# Mutating a nanobody against NlpC

The target is the probable lipoprotein NlpC from Oceanospirillaceae.

Target sequence: MKIQNICENANLFFYRSLSIVIVSGLLSGCVSNQPYHNPLVDRAYVPVKNQLQAHYSKWNGTPYKFGGASRQGVDCSAFVLMTYRDLFNVNLPRTTKAQARSGPEIPRQSVRPGDLVLFKTSMFNRHVGIYVGSEQFIHVSSSKGVTQSRLDNSYWSAKYWKAVRPSNLLLQ

Starting nanobody, numbered sequentially along its chain: QLQLVESGGGLVQAGGSLRLSCTASGSSFLMGWFRQGPGKEREFVAVILRPGGSTYYVDSVKGRFTISRDNAKNTLYLQMNSLKSEDTAVYYCAAARGLNFAQFYWGKGTRVTVSS

Here is the predicted structure of the unmutated complex.
């Protein structure tokens, strides 16, 4: 497929010289370009970070429980759902699979507090957490329960799949 | 399309107070104030979230400015006390319906002049 639906006109010029690569990359690039940071408004989202950190302090150490949705035991997607419900009055889907489709994909370098970060922990297992800034995310570890981990940790970097910004579920 | 209309700007003596208002045509997750001083780029001033009223201020206005909102009226306020000449700017109301920057909306601004 030859991509002329291009967010980057310089790639079109380069494509005339080398004819194929631009088409596939530009479709992905256009989707990826939507979620970049706007430096003018970045500081307006600091209260989102602060709310997430306070919420984490209340939940820290809550045990993991497959299918769980309470302070006695919670799984990764239930924690995400409950966090968005409690902090933002937004209903996210219950499952990690559905949460992975809850908004536009965000480039790794453009994530910010509130974005969902998703991982492929095995061939069939997916994992979700919430980015809280400074390369950190909150999630539910099977061994540690609700915990804070780093995206640049070697394990999580290796498992990283994508980030999404739940945008169409926040207008209430 | 969210529309924002600011009011309350004017001329005030240094040390004085002024209250800005911004009425929105609909609800929003986040509302805030930005300003642009003479010959300067637009800069962040303060923000408030709809649920719980969490706020954040630029350091230069902490303790002097108070942001608040009336969600029933879709109205944002900025109480500005102990005004200084460096607060002279056009003040812009801003809002986001959600966490997506592509839906960030701006008012036309209201001018504040602080005379010494």
């Amino acid at each position: 497929m030859k991509i002329q639906n291009i967010c980057e006109n310089a790639n079109l010029f380069f494509y005339r010289s080398l004819s194929i690569v631009i088409v596939s990359g530009l479709l992905s690039g256009c989707v990826s370009n939507q979620p970049y940071h706007n430096p003018l408004v970045d500081r307006a989202y600091v209260p989102v970070k602060n709310q997430l950190q306070a919420h984490y302090s209340k939940w820290n150490g809550t045990p993991y429980k497959f299918g769980g949705a309470s302070r006695q035991g919670v799984d990764c997607s239930a924690f995400v759902l409950m966090t968005y419900r409690d902090l933002f009055n937004v209903n996210l889907p219950r499952t990690t699979k559905a949460q992975a489709r809850s908004g536009p994909e965000i480039p790794r370098q453009s994530v910010r507090p509130g974005d969902l970060v998703l991982f492929k922990t095995s061939m069939f297992n997916r994992h979700v957490g919430i980015y809280v800034g400074s390369e950190q995310f909150i999630h539910v570890s099977s061994s540690k329960g609700v915990t804070q981990s780093r995206l640049d940790n070697s394990y999580w970097s290796a498992k990283y799949w994508k980030a999404v910004r739940p945008s169409n579920l926040l207008l209430q | 399309q969210l529309q924002l209309v600011e009011s309350g700007g004017g001329l005030v003596q240094a040390g004085g107070s002024l209250r800005l208002s911004c009425t929105a045509s609909g609800s929003s997750f986040l509302m805030g104030w930005f300003r642009q001083g003479p010959g300067k780029e637009r800069e962040f001033v303060a923000v408030i979230l709809r649920p719980g009223g969490s706020t954040y201020y630029v350091d230069s206005v902490k303790g002097r400015f108070t942001i608040s909102r009336d969600n029933a009226k879709n109205t944002l306020y900025l109480q500005m006390n102990s005004l200084k000449s460096e607060d002279t700017a056009v003040y812009y109301c801003a809002a986001a319906r959600g966490l997506n920057f592509a839906q960030f909306y701006w008012g036309k601004g209201t001018r504040v002049t602080v005379s010494s």

All structures and binding changes here come from computation, not experiment.

## Step 1: F101L

Binder F101, in the CDR3 loop, rests against target Y45. Is F101L predicted to harm or help the complex?

Result: It is predicted to harm it, so the starting design remains the parent sequence. Leucine touches target A44 and Y45, but may fit the tyrosine less well than a flat aromatic ring does.

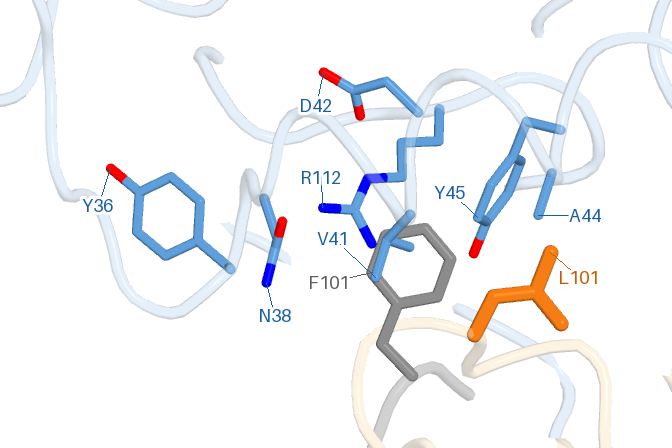
F101L near target A44 and Y45, with the old side chain gray, the new one orange and target residues blue. These views use one predicted model apiece and draw its polar contacts as dashes; the description keeps to bonds found in a majority of the models.

## Step 2: F29V

Binder F29, in CDR1, contacts target V48 and F88. Would F29V be worth keeping?

Result: Yes, predicted binding improves, and F29V enters the parent sequence. Valine contacts target F88 and L170. Binder N100 gains a hydrogen bond to target R165, while binder S54 loses one to target Q51. The smaller hydrophobic side chain may let the loops settle differently.

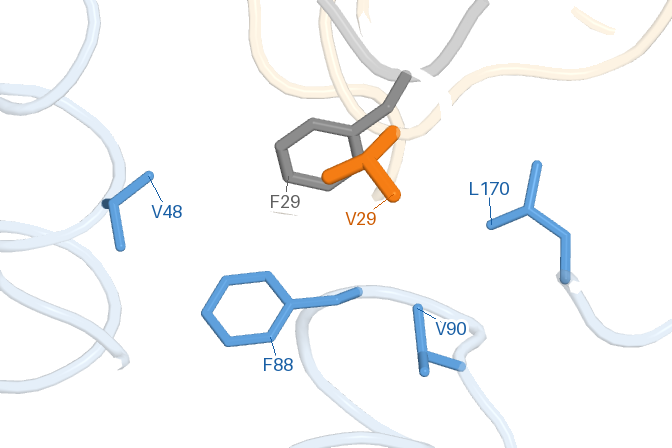
F29V with target V48, F88, V90 and L170.

## Step 3: F101L

With V29 in place, binder F101 touches target V41, A44, Y45 and V48, and its backbone hydrogen-bonds to Y45. Is binding preserved, improved or reduced following F101L?

Result: Predicted binding is reduced, so F101 stays. Leucine keeps the backbone bond but no longer reaches target V41 or V48, suggesting that it covers too little of this helix.

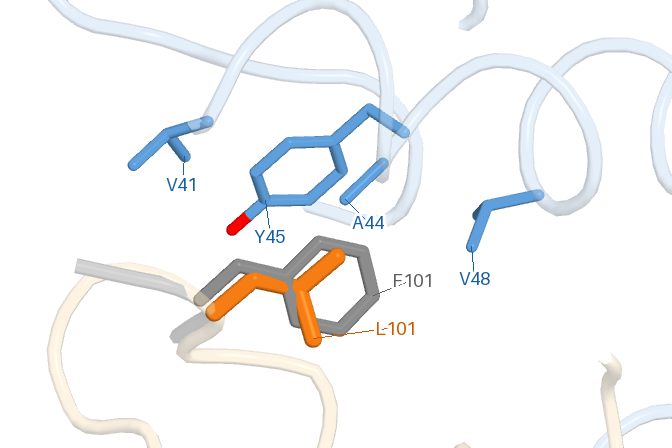
F101L with target V41, A44, Y45 and V48.

## Step 4: L49F

Binder L49, in CDR2, sits among target P47, V48, Q51 and F88. Is binding diminished in the L49F variant?

Result: Yes, predicted binding is greatly diminished, and L49 stays. The variant cannot be placed reliably on the target, so its contacts are unknown. The ring may be too bulky for this site.

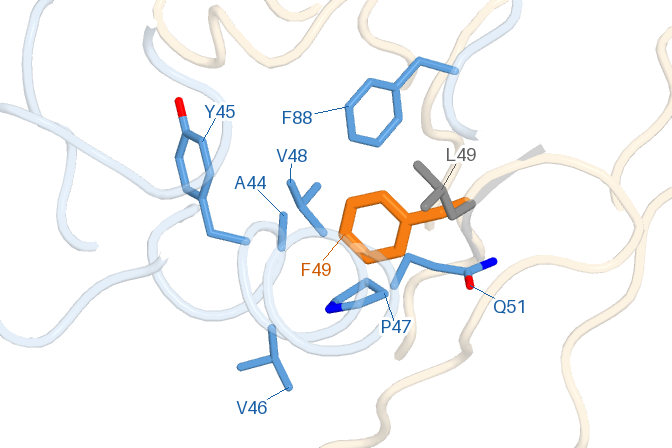
L49F, overlaid on the parent's pose, with target P47, V48, Q51 and F88.

## Step 5: S28D

Binder S28, in CDR1, only grazes target L170. In which direction does S28D push binding?

Result: Downward in the prediction, so S28 stays. Aspartate finds no stable contact, binder N100 loses its bond to target R165, and binder F101 leaves target A44. A charge beside a hydrophobic residue may unsettle the nearby loops.

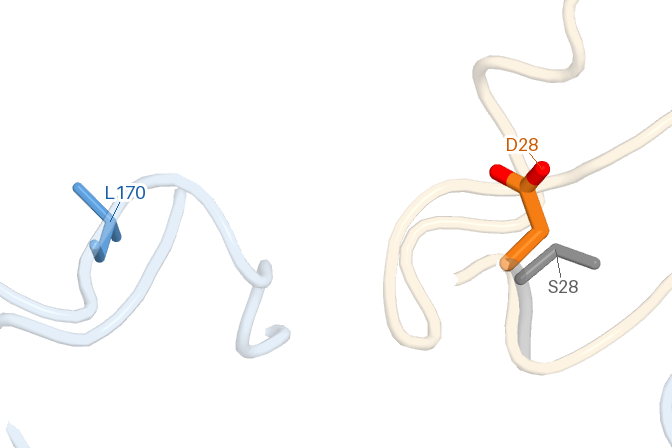
S28D with target L170.

## Step 6: A102E

Binder A102, in CDR3, lightly brushes target P35, N38 and V41. Does binding go down after A102E?

Result: No, predicted binding goes up, and the parent sequence becomes F29V/A102E. Glutamate lies against target H37, hydrogen-bonds to the N38 backbone and forms a salt bridge with R112. These gains from a longer, acidic side chain probably outweigh two lost contacts, binder V29 with target L170 and binder F34 with target V41.

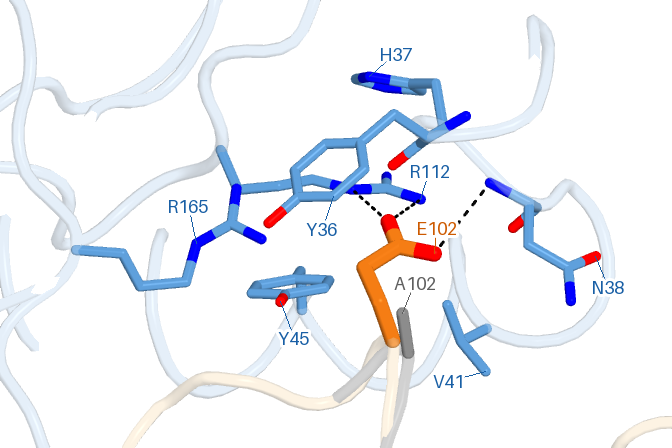
A102E with target H37, N38 and R112.

## Step 7: S54Q

Binder S54, in CDR2, touches target Q51. Is S54Q harmful or helpful?

Result: Neither; it is predicted to be roughly neutral and is not kept. Glutamine also touches only target Q51, so its extra length appears to add little.

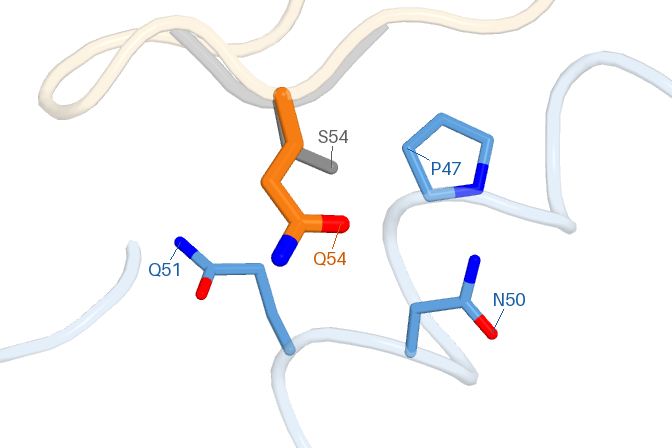
S54Q with target P47, N50 and Q51.

## Step 8: L99T

Binder L99, in CDR3, nestles against target V48, Y84 and F88, and its backbone hydrogen-bonds to Y45. Would L99T be worth adopting?

Result: Not especially; predicted binding barely changes, and L99 stays. Threonine retains target Y84 and F88 and hydrogen-bonds to the P166 backbone, while binder E102 takes over the backbone bond to target Y45. New polar contacts may offset the lost packing.

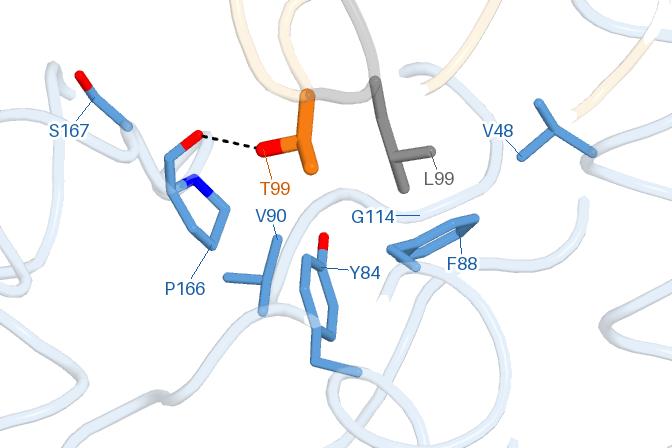
L99T with target V48, Y84, F88 and P166.

## Step 9: N100S

Binder N100, in CDR3, lies against target R165 and hydrogen-bonds to it. Does N100S preserve, improve or reduce binding?

Result: It sharply reduces predicted binding, so N100 stays. Serine touches target R165 without the bond. Binder L49 and F101 lose target V48, and binder F104 loses target A44. This wider loosening may explain the drop, despite a new salt bridge between binder E102 and target R165.

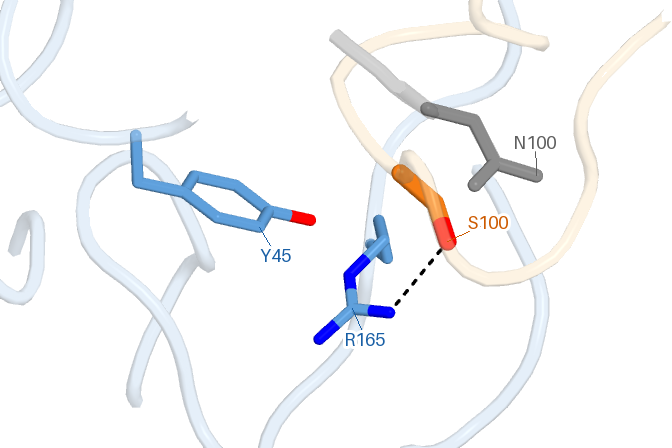
N100S with target Y45 and R165.

## Step 10: R97E

Binder R97, in CDR3, contacts target N168. Does R97E diminish binding?

Result: Yes, modelled binding is diminished, and R97 stays. Glutamate hardly reaches target N168. Although some contacts form elsewhere, binder L99 loses its bond to target Y45 and its contact with V48, and binder F101 loses target A44. Reversing the charge may displace the loop.

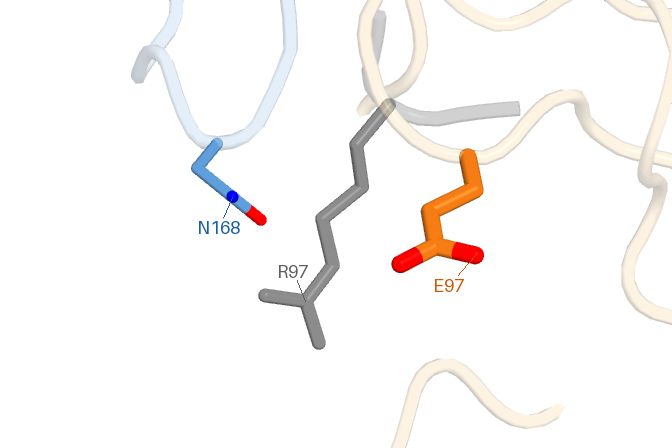
R97E near target N168, with the old binder overlaid on the new pose.

## Step 11: P51A

Binder P51, in CDR2, rests on target L87 and F88. Which way does P51A move binding?

Result: Upward in the prediction, making the parent sequence F29V/P51A/A102E. Alanine only skims target Q51 and L87, and binder N100 loses its hydrogen bond to target R165, so that bond appears dispensable. The contacts do not explain the gain, though removing proline may relax the loop.

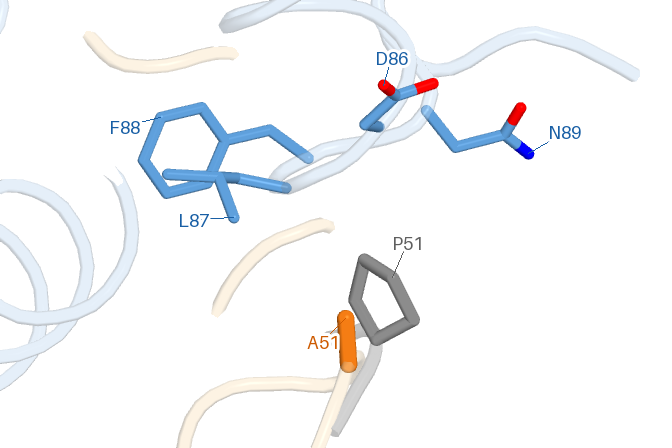
P51A with target L87 and F88.

## Step 12: R97L

Binder R97 now touches target L169 and shares a backbone-to-backbone hydrogen bond with target L170. Does R97L harm or help the complex?

Result: Neither; computed binding is about the same, and R97 stays. Leucine keeps both interactions, suggesting that a positive charge is not required here.

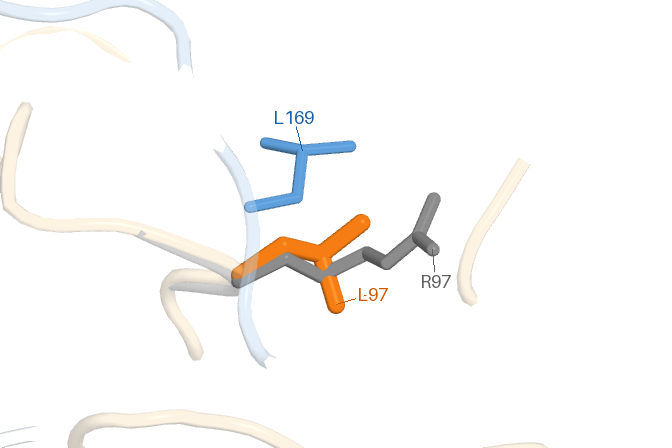
R97L with target L169.

## Step 13: L30F

Binder L30, in CDR1, makes only marginal contact with target A44. Would L30F be worth keeping?

Result: No, predicted binding declines steeply, and L30 stays. Phenylalanine presses against target A44, but binder V47 and F104 both lose that residue. The ring probably crowds out its neighbors.

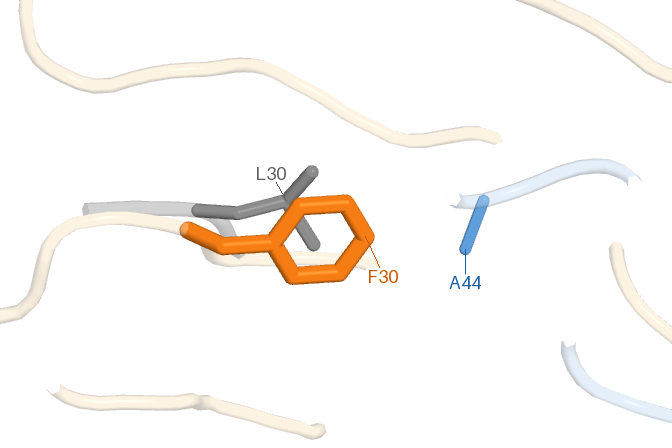
L30F with target A44.

## Step 14: F101Y

Binder F101 contacts target A44, Y45 and V48, with a backbone hydrogen bond to Y45. Is binding preserved, improved or reduced following F101Y?

Result: Predicted binding is reduced, so F101 stays. Tyrosine keeps target Y45 but trades A44 and V48 for R112, P113 and R165, hydrogen-bonding to the P113 backbone. Binder L99 and E102 each lose a hydrogen bond. The hydroxyl may draw the ring away from its hydrophobic site.

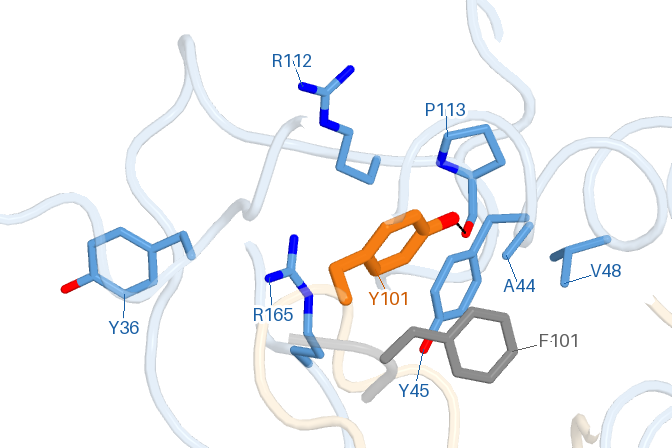
F101Y with target A44, Y45, V48, R112, P113 and R165.

## Step 15: G52T

Binder G52, in CDR2, just reaches target Q51. Is binding diminished in the G52T variant?

Result: No, predicted binding stays about level, and the mutation is not kept. Threonine hydrogen-bonds to target Q51 and touches L87, while binder N100 regains its bond to target R165. The contacts do not explain why no gain follows.

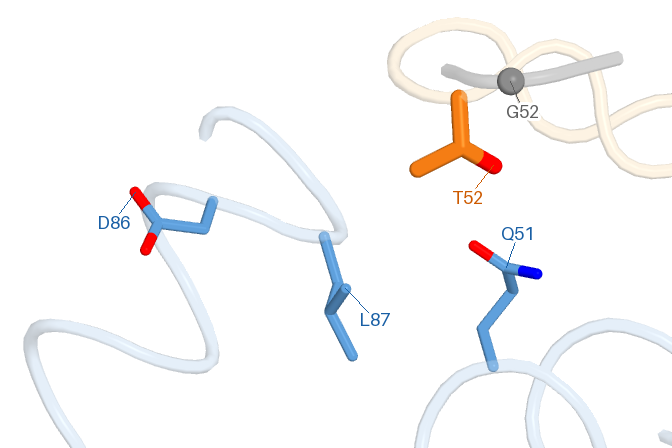
G52T with target Q51, D86 and L87.

## Step 16: V47F

Binder V47, in the framework just before CDR2, meets target A44 and P47. In which direction does V47F push binding?

Result: Far downward in the prediction, so V47 stays. Phenylalanine contacts target R43 and A44 but loses P47. Binder R42, F44 and E102 lose target L40, A44 and H37, respectively. The added bulk probably shifts the binder along the helix.

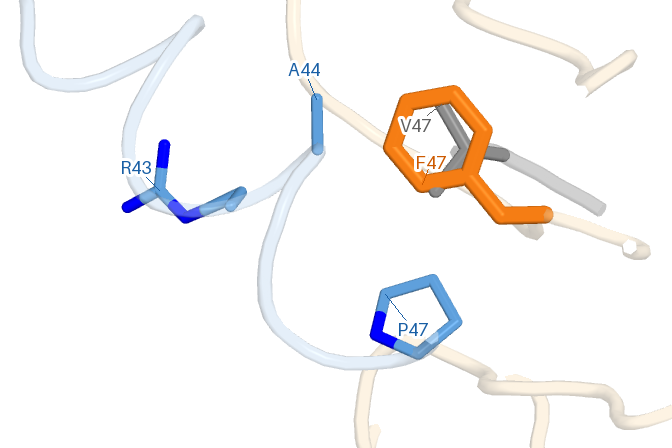
V47F with target R43, A44 and P47.

## The design carrying F29V/P51A/A102E

The best design combines F29V/P51A/A102E. It is predicted to bind far better than the starting nanobody, with a confidently modelled interface.

Final sequence: QLQLVESGGGLVQAGGSLRLSCTASGSSVLMGWFRQGPGKEREFVAVILRAGGSTYYVDSVKGRFTISRDNAKNTLYLQMNSLKSEDTAVYYCAAARGLNFEQFYWGKGTRVTVSS

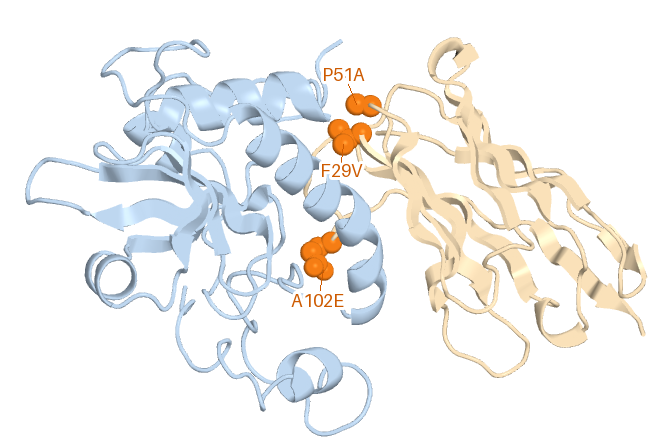
The final complex, with the target pale blue, the binder pale orange and the side chains changed by F29V/P51A/A102E as orange spheres.

## What this target wants from a binder

The predictions favor a closely fitted hydrophobic surface against the target's helical stretch from L40 to Q51 and nearby Y84 and F88. Binder V47, L49, L99 and F101 supply much of it, alongside the untested F34, F44, Y56, F104 and W106. Binder position 101 prefers phenylalanine to leucine or tyrosine, while 29 does better with valine than phenylalanine, and 51 with alanine than proline.

Among the binder's polar residues, the predictions favor glutamate at 102, paired with target R112, and asparagine over serine at 100, beside target R165. Binder positions 52, 54 and 99 tolerate the polar replacements tried, and 97 accepts leucine.

The predictions argue against phenylalanine at binder positions 30, 47 and 49, where smaller aliphatic side chains fare far better, and against the acidic mutations S28D and R97E. An added contact or hydrogen bond does not by itself improve predicted binding, so each mutation is best judged together with what its neighbors lose.